# Substitutions in a minibinder against a Bacteroidota Por sorting domain protein

The target is a Bacteroidota protein containing a Por secretion system C-terminal sorting domain.

Target sequence, possibly a single domain: MKTFIFATAIAMMLSISLQASTGGKTGTMKAKVHIFQTNTESVDVYVAKIPGQLVKVTICSASGTPLMKTRIKKQGSRYLRYHLNGLPAGSYDVLVEQNGEVISEMKIQK

Starting minibinder sequence: QNSSANLYSLEQKKEKASKFIQELAEDLKPSPAAREDVEDFLKYVKKHREDYGEELYDFMVEEIKKVLQ

Folding the sequences together gives this model.
Amino acid sequence: MKTFIFATAIAMMLSISLQASTGGKTGTMKAKVHIFQTNTESVDVYVAKIPGQLVKVTICSASGTPLMKTRIKKQGSRYLRYHLNGLPAGSYDVLVEQNGEVISEMKIQK
Amino acid sequence: QNSSANLYSLEQKKEKASKFIQELAEDLKPSPAAREDVEDFLKYVKKHREDYGEELYDFMVEEIKKVLQ
Repeated sequence: MKTFIFATAIAMMLSISLQASTGGKTGTMKAKVHIFQTNTESVDVYVAKIPGQLVKVTICSASGTPLMKTRIKKQGSRYLRYHLNGLPAGSYDVLVEQNGEVISEMKIQK
Repeated sequence: QNSSANLYSLEQKKEKASKFIQELAEDLKPSPAAREDVEDFLKYVKKHREDYGEELYDFMVEEIKKVLQ
């Protein structure tokens, strides 16, 4: 199974093999996020959290219009790869939310 | 068409990565599961080595190794 997702509209989970931790994991109450633009048309959002915690990732236009939305809930450590090929050149914002709060944000340039 | 349109300098990318790695590692001492989180990120970084470029990749791997020792 490919661990990456093409097409920009659908939230996809990439399986990192540590799904079934039962050791009383208490790593973080707040999700930890790494956003990295891999090239001019692609960005990764890596999320480490407790399984079951809801995290929302949104790609917004420069004006704040939501363009792509993704929810991650069931899984712990996961990443999403967004392909921006269908979007005009310009600035975009990557927003990651948990519990109604933006916990990570990064501006990207296409 | 490449990373030259990137808004962030190499030093800024290193700083962001180091901060995230430290955040992942902050619970290592009290929890084996936190070690798994760091090891999972290392697997991701190795799988996507080409996306980081050689210098950033080497920096990230070294930072991860420091927190795992």

All structures, and all judgments of a substitution's effect on binding, are computed rather than measured.

## 1. Phe20Met/Leu56Val

The binder substitutions Phe20Met/Leu56Val are predicted to weaken binding greatly, so the starting design remains the parent. In that design, Phe20 of helix 1 lies against target Lys32, Val33, His34 and Tyr46, while Leu56 of helix 3 meets target Phe36. The variant has no reliable placement. Losing the ring, shortening the leucine, or both could be responsible.

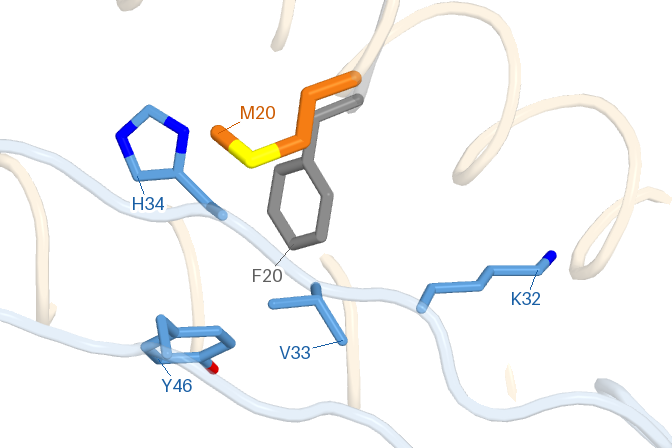
Phe20Met laid onto the parent's pose by target Lys32, Val33, His34 and Tyr46, with the old side chain gray, the new orange and target residues blue. Only one of the repeated predictions is pictured each time, with dashes for its possible hydrogen bonds; a bond that most other predictions lack is treated as absent in the text.

## 2. Asp51Tyr

Asp51Tyr comes out behind in the prediction. Binder Asp51, in helix 2, touches target Thr38 and forms a salt bridge with target Arg81. Tyrosine contacts both and hydrogen bonds to the arginine, but a neutral ring appears to be a poor exchange for the complementary charge.

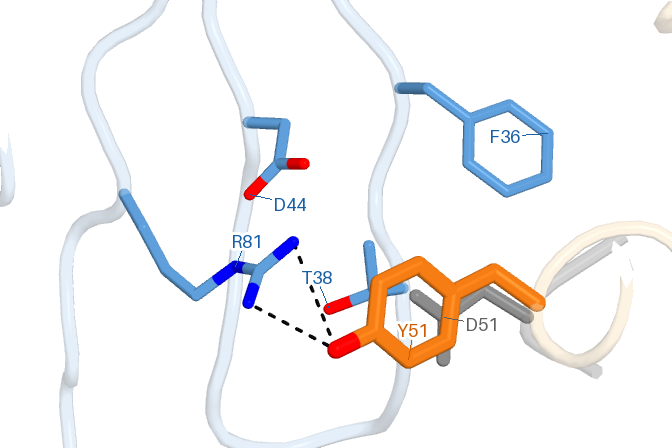
Asp51Tyr with target Phe36, Thr38, Asp44 and Arg81.

## 3. Glu23Gln/Glu36Lys

Glu23Gln/Glu36Lys leaves predicted binding about the same and is not retained. In helix 1, binder Gln23 rests against target Lys32 as the glutamate does. Position 36, in helix 2, has no lasting target contact with either charge. The substitutions may each be harmless, or their effects may cancel.

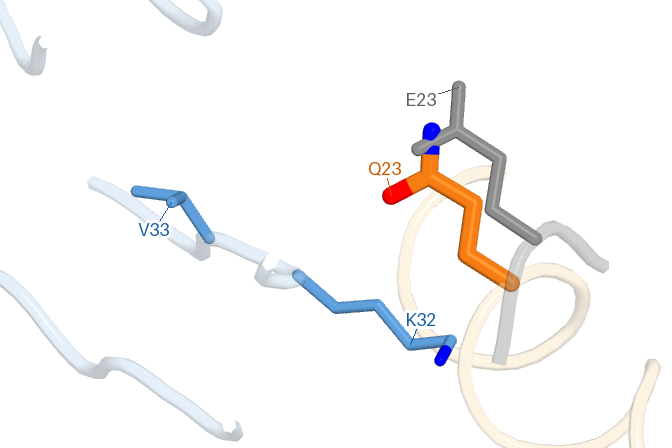
Glu23Gln beside target Lys32 and Val33.

## 4. Lys47Phe

With Lys47Phe, the prediction is essentially unchanged and the parent stands. Binder Lys47, in helix 2, only grazes target Tyr79, and phenylalanine finds no consistent partner. The added hydrophobic surface presumably has little to bury itself against.

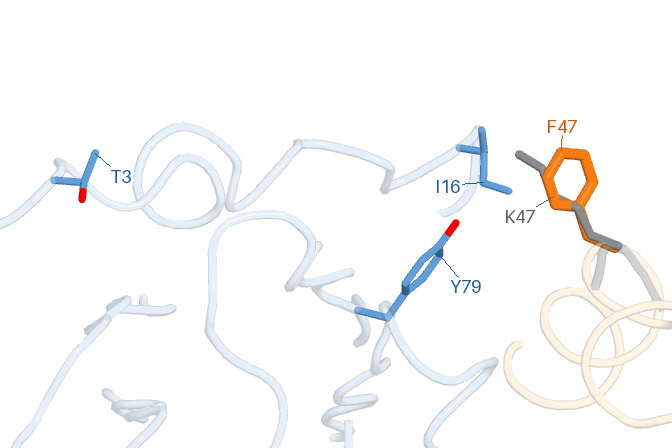
Lys47Phe with target Thr3, Ile16 and Tyr79.

## 5. Phe20Leu

Phe20Leu falls far behind the parent in the prediction. The variant cannot be placed with confidence, whereas the original ring nestles among target Lys32, Val33, His34 and Tyr46. Leucine is also hydrophobic, which suggests that this site needs the size or flat face of phenylalanine as well.

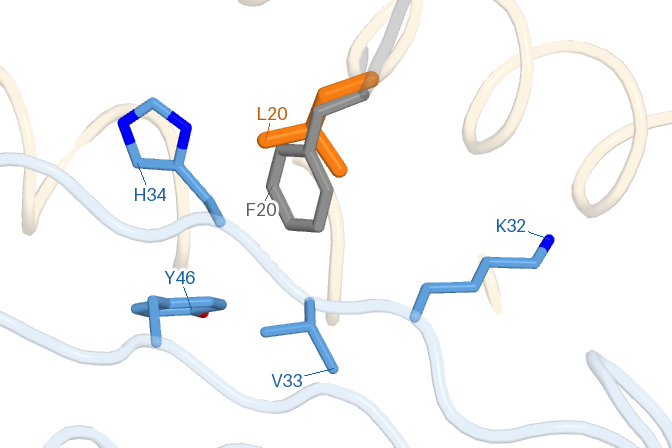
Phe20Leu laid onto the parent's pose, with target Lys32, Val33, His34 and Tyr46.

## 6. Phe41Pro

A large loss of binding is predicted for Phe41Pro. Binder Phe41, in helix 2, presses against target His34 and Tyr46, and its backbone hydrogen bonds to that tyrosine. No dependable binding mode emerges with proline, which removes the ring and may also distort the helix that presents the neighboring contacts.

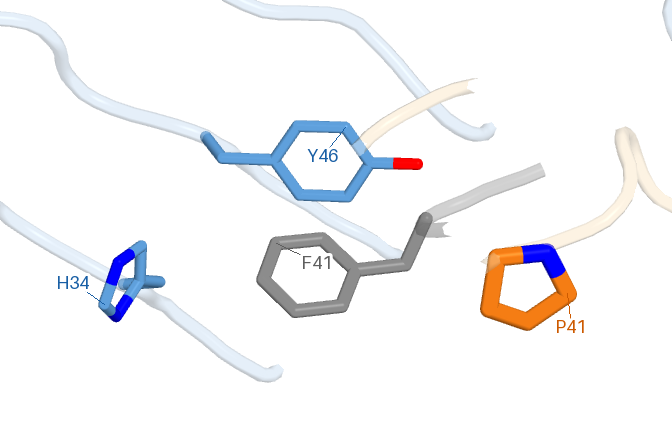
Phe41Pro superimposed on the parent's pose, beside target His34 and Tyr46.

## 7. Tyr8Leu

Tyr8Leu is predicted to weaken binding. Tyr8, in the binder's N-terminal loop, lies against target Met106 and hydrogen bonds to the backbone of target Lys107. Leucine scarcely reaches the methionine, the hydrogen bond disappears and the binder shifts. The tyrosine therefore seems to fasten the loop to this target strand.

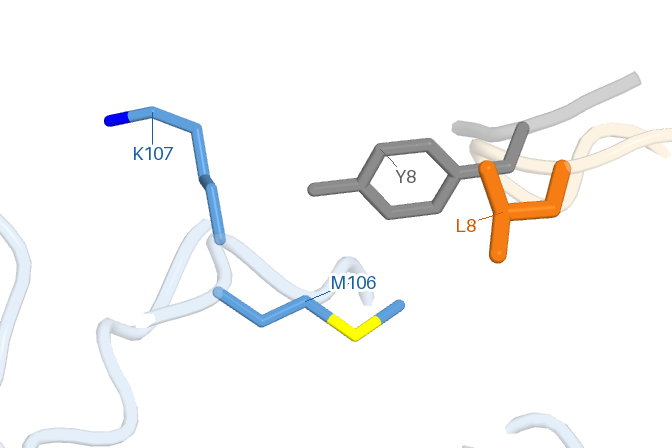
Tyr8Leu next to target Met106 and Lys107.

## 8. Phe20Tyr

Phe20Tyr comes out far behind in the prediction. It preserves the ring that contacts target Lys32, Val33, His34 and Tyr46, yet yields no trustworthy pose. The added hydroxyl may be crowded or costly to bury. Together with the leucine result, this points to a close fit around phenylalanine itself.

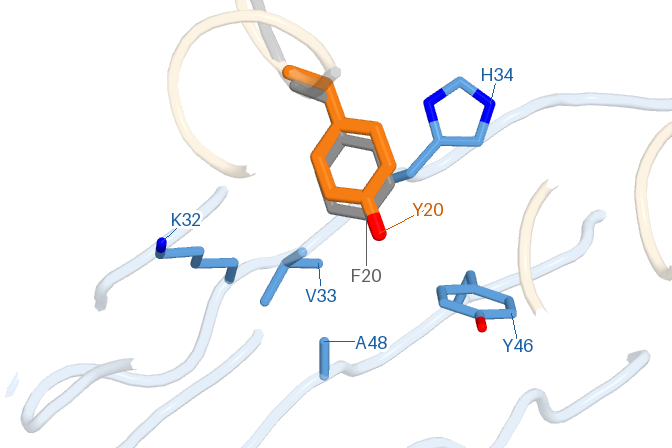
Phe20Tyr laid onto the parent's pose, with target Lys32, Val33, His34, Tyr46 and Ala48.

## 9. Tyr8Met/Ser31Glu

Tyr8Met/Ser31Glu is predicted to weaken binding severely, leaving the binder's position uncertain. Methionine replaces the tyrosine that engages target Met106 and Lys107, while binder Ser31, in a loop, has no stable contact to lose. The earlier Tyr8Leu result implicates position 8, although the new negative charge may contribute.

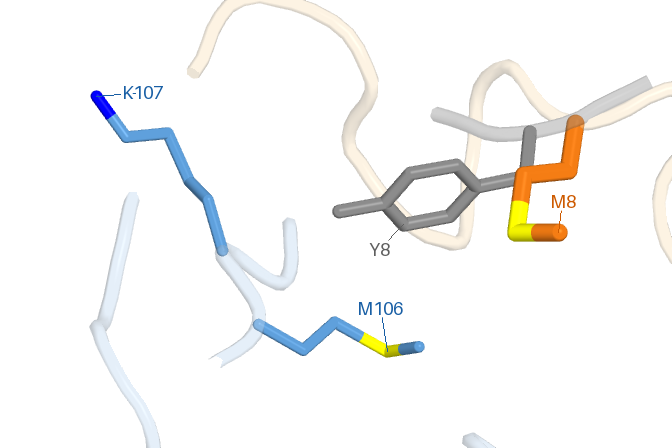
Tyr8Met with target Met106 and Lys107.

## 10. Asp40Met/Phe41His

The prediction puts Asp40Met/Phe41His far behind. In the parent's helix 2, Asp40 touches target Ile16 and Phe41 meets target His34 and Tyr46, but the variant has no well-defined placement. Histidine's smaller, more polar ring may pack poorly here, though its effect cannot be separated from the methionine's.

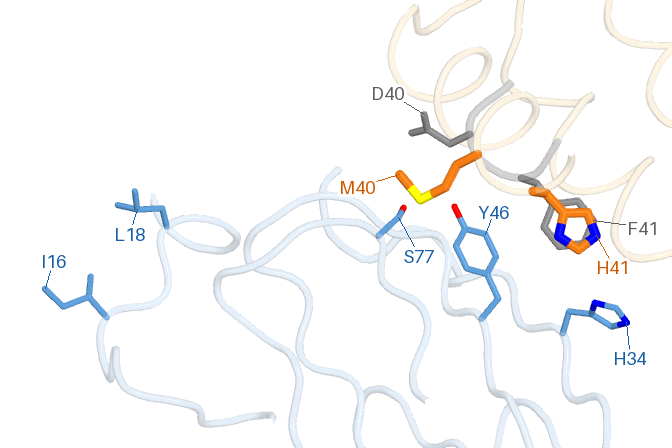
Asp40Met/Phe41His with target Ile16, Leu18, His34, Tyr46 and Ser77.

## 11. Ala5Leu/Phe20Thr

Predicted binding drops sharply with Ala5Leu/Phe20Thr, and no reliable complex results. Leucine enlarges a binder loop residue that touches target Thr40, while small, polar threonine replaces the ring beside target His34 and Tyr46. The other position 20 variants suggest that threonine could suffice to cause the loss, leaving leucine's effect unknown.

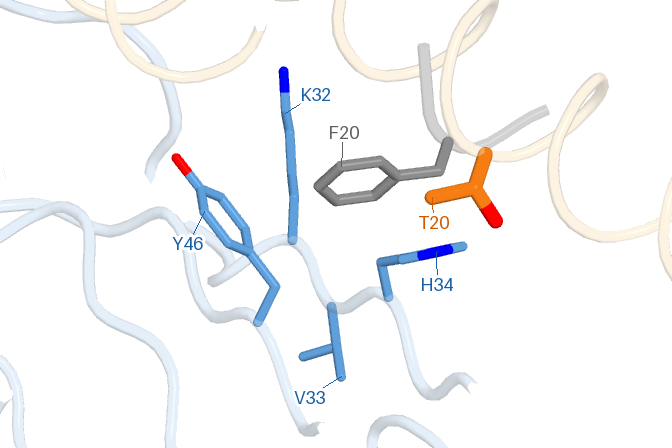
Phe20Thr superimposed on the parent's pose, with target Lys32, Val33, His34 and Tyr46.

## 12. Phe20Val/Ala34Ser/Glu36Val/Phe41Ile

Phe20Val/Ala34Ser/Glu36Val/Phe41Ile is predicted to weaken binding greatly, and its pose is unresolved. Binder Ala34 and Glu36 have no persistent contacts in the parent, but both phenylalanines engage target His34 and Tyr46. Their β-branched replacements offer less surface and suit helices less well, a plausible explanation that this combination cannot isolate.

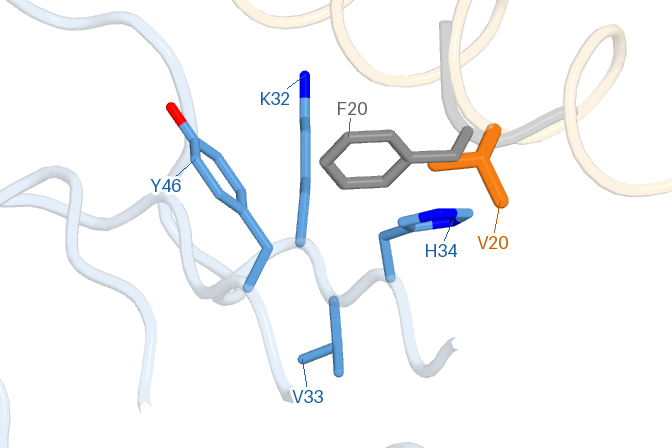
Phe20Val laid onto the parent's pose, with target Lys32, Val33, His34 and Tyr46.

## 13. Lys13Leu/Asp27Ser

Lys13Leu/Asp27Ser, both in helix 1, comes out behind in the prediction. Binder Leu13 settles against target Phe36, which the lysine only brushes. Binder Ser27, however, loses aspartate's salt bridge to target Lys32 and merely skims that residue and target Met29. The pose shifts, and the lost charge pair may outweigh the added packing.

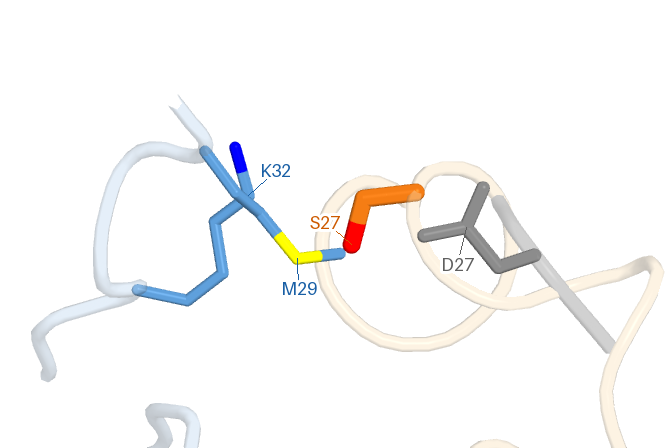
Asp27Ser by target Met29 and Lys32, with the parent laid onto the new pose.

## 14. Ser4Asn/Ser31Met/Asp37Asn/His48Lys

Ser4Asn/Ser31Met/Asp37Asn/His48Lys is predicted to strengthen binding and becomes the parent. Binder Met31 gives its loop a new hydrophobic contact with target Met29. In helix 2, Lys48 keeps histidine's packing and hydrogen bond with target Tyr79 and adds a salt bridge to target Asp44, although a hydrogen bond to target Arg81 gives way to an approach of like charges.

Binder position 4 still lacks a regular partner, and position 37 still only grazes target Tyr46 and Ser77. Met31 and Lys48 are thus the likeliest contributors, but neither is tested alone.

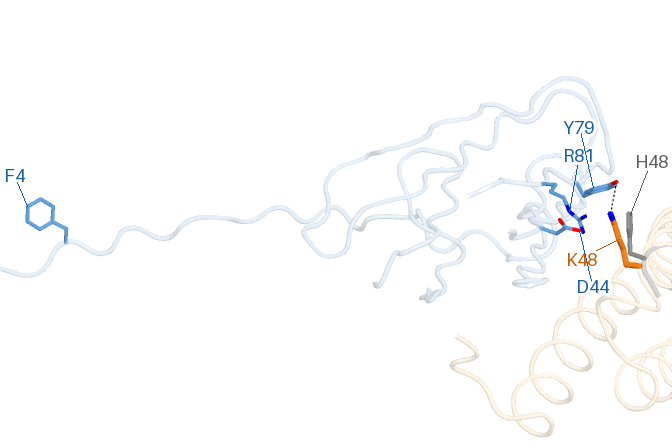
His48Lys with target Phe4, Asp44, Tyr79 and Arg81.

## 15. Glu36Lys

Glu36Lys comes out far ahead in the prediction and is carried forward. Neither side chain contacts the target consistently. Elsewhere, binder Lys48 loses its salt bridge to target Asp44, and binder Asp51 approaches that same negative residue, so the contacts do not explain the gain.

Longer-range electrostatics or an effect within the binder is possible. The same substitution brings no gain in variant 3, where it accompanies Glu23Gln on a different parent.

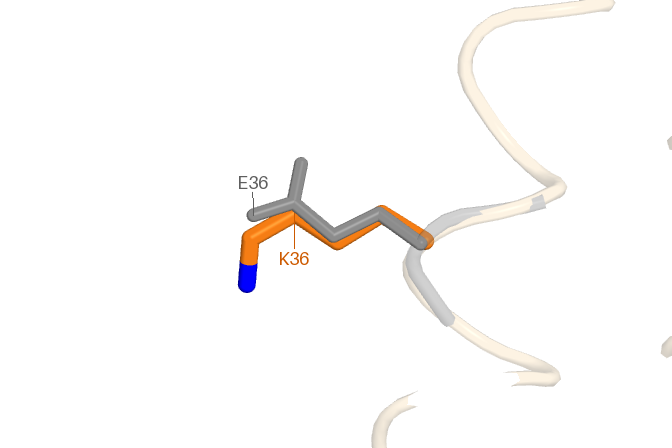
Glu36Lys, with no target residue near enough to draw.

## 16. Asn6Gly

Asn6Gly makes no appreciable difference to predicted binding and is set aside. Asn6, in the binder's N-terminal loop, has no settled contact, and glycine only brushes target Gln37. This side chain appears to contribute little.

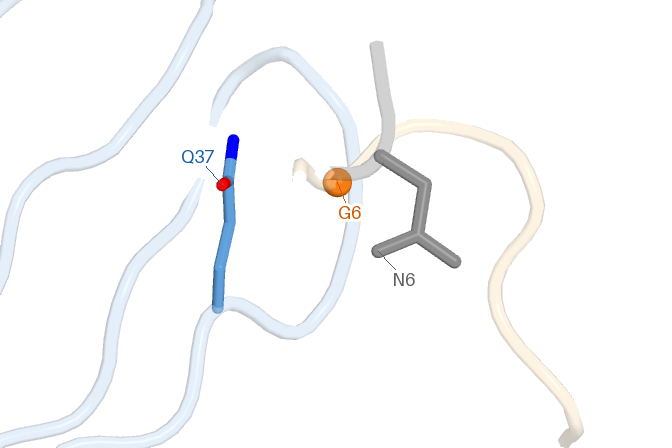
Asn6Gly near target Gln37.

## 17. Ala17Val/Ala34Ser/Asn37Tyr/Lys47Glu

Ala17Val/Ala34Ser/Asn37Tyr/Lys47Glu is predicted to weaken binding greatly. In helix 1, binder Val17 firms up a marginal contact with target His34. Binder Tyr37 trades light contact with target Tyr46 and Ser77 for packing against target Ala48, Lys49 and Gly76, plus a hydrogen bond to the Lys49 backbone. Binder Ser34 stays unengaged, and Glu47 just reaches target Met12.

Binder Asp27 and Leu28 also gain packing, against target Lys32 and Met29 respectively. These additions do not account for the loss, and they show that a more extensive interface need not fare better.

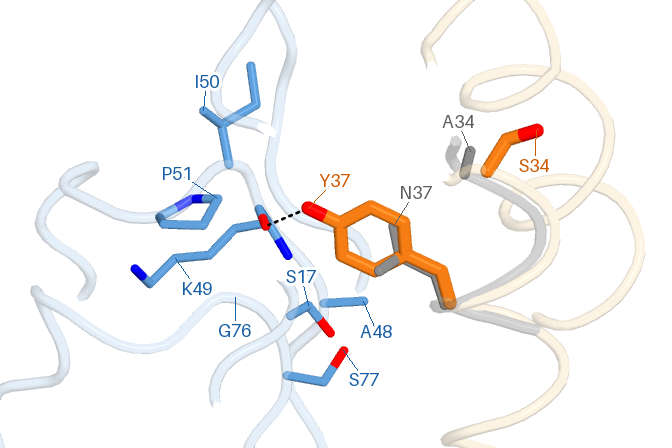
Asn37Tyr/Ala34Ser near target Ala48, Lys49, Gly76 and Ser77, with the parent laid onto the new pose.

## 18. Phe20Ile/Phe41Leu/Lys48Ala/Tyr52Gly

Phe20Ile/Phe41Leu/Lys48Ala/Tyr52Gly finishes far behind in the prediction and adopts a different pose. Of its former partners, binder position 20 keeps only target His34, adding target Ile10 and Met13. Binder Leu41 leaves target His34 and Tyr46 for Ala9, Met12, Met13 and Ile16.

Binder Ala48 exchanges target Tyr79 for Ile5. Gly52, in helix 2, loses tyrosine's hydrogen bond to target His34 and contact with target Phe36, and hardly reaches target Lys2. The smaller side chains apparently cannot hold the binder on the target's strands.

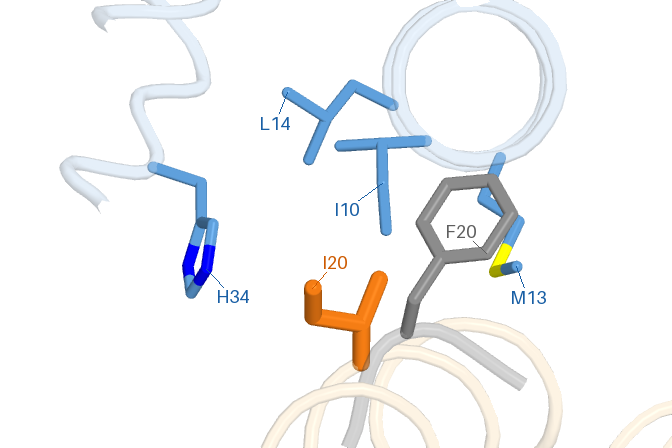
Phe20Ile by target Ile10, Met13, Leu14 and His34, with the parent laid onto the new pose.

## 19. Ser3Pro/Pro30Ala

Ser3Pro/Pro30Ala comes out ahead in the prediction and is retained. Binder Pro3 lightly touches target Thr40, whereas serine has no regular contact. Ala30, ending helix 1, gives up proline's faint contact with target Thr26. Nearby, binder Met31 now packs against that threonine, and binder Asp27 against target Lys32. Removing one proline may let this region settle, while adding the other may stiffen the N-terminal loop, but their effects are not separated.

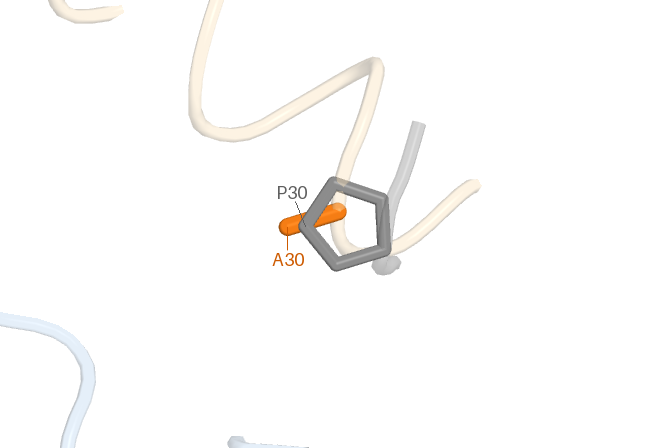
Pro30Ala, with the parent laid onto the new pose and no target residue near enough to draw.

## The final design and the target's preferences

Variant 19 is the best design overall, with a confidently modelled interface and predicted binding far ahead of the start. It carries Ser3Pro/Ser4Asn/Pro30Ala/Ser31Met/Glu36Lys/Asp37Asn/His48Lys.

Final sequence: QNPNANLYSLEQKKEKASKFIQELAEDLKAMPAARKNVEDFLKYVKKKREDYGEELYDFMVEEIKKVLQ

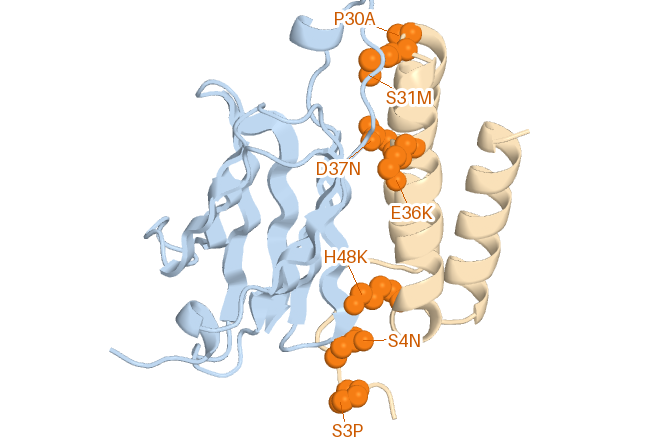
The final complex, with the target pale blue, the binder pale orange and side chains that differ from the start as orange spheres.

The predictions favor an aromatic core against the target's strands, with binder Phe20 and Phe41 meeting target His34 and Tyr46. Position 20 accepts neither leucine nor tyrosine, and every variant replacing Phe41 falls far behind, although only proline is tested alone. Binder Tyr44 engages target Asp44, Tyr46 and Tyr79, while binder Tyr52 and Leu56 cover target Phe36, but their individual importance is untested.

Around this core, the favored binder keeps Tyr8 beside target Met106 and Lys107, Asp51 paired with target Arg81 and, less certainly, Asp27 paired with target Lys32. Gains arise at the margins. They accompany binder Met31 near target Thr26 and Met29, binder Lys48 against target Tyr79, and binder Pro3 with Ala30, all introduced in combinations. Binder Lys36 is the only individually demonstrated gain, and it may depend on context.

The predictions therefore favor varying the periphery while avoiding smaller or more polar replacements for the central phenylalanines, proline in the middle of helix 2, and neutral residues in place of the salt-bridging aspartates.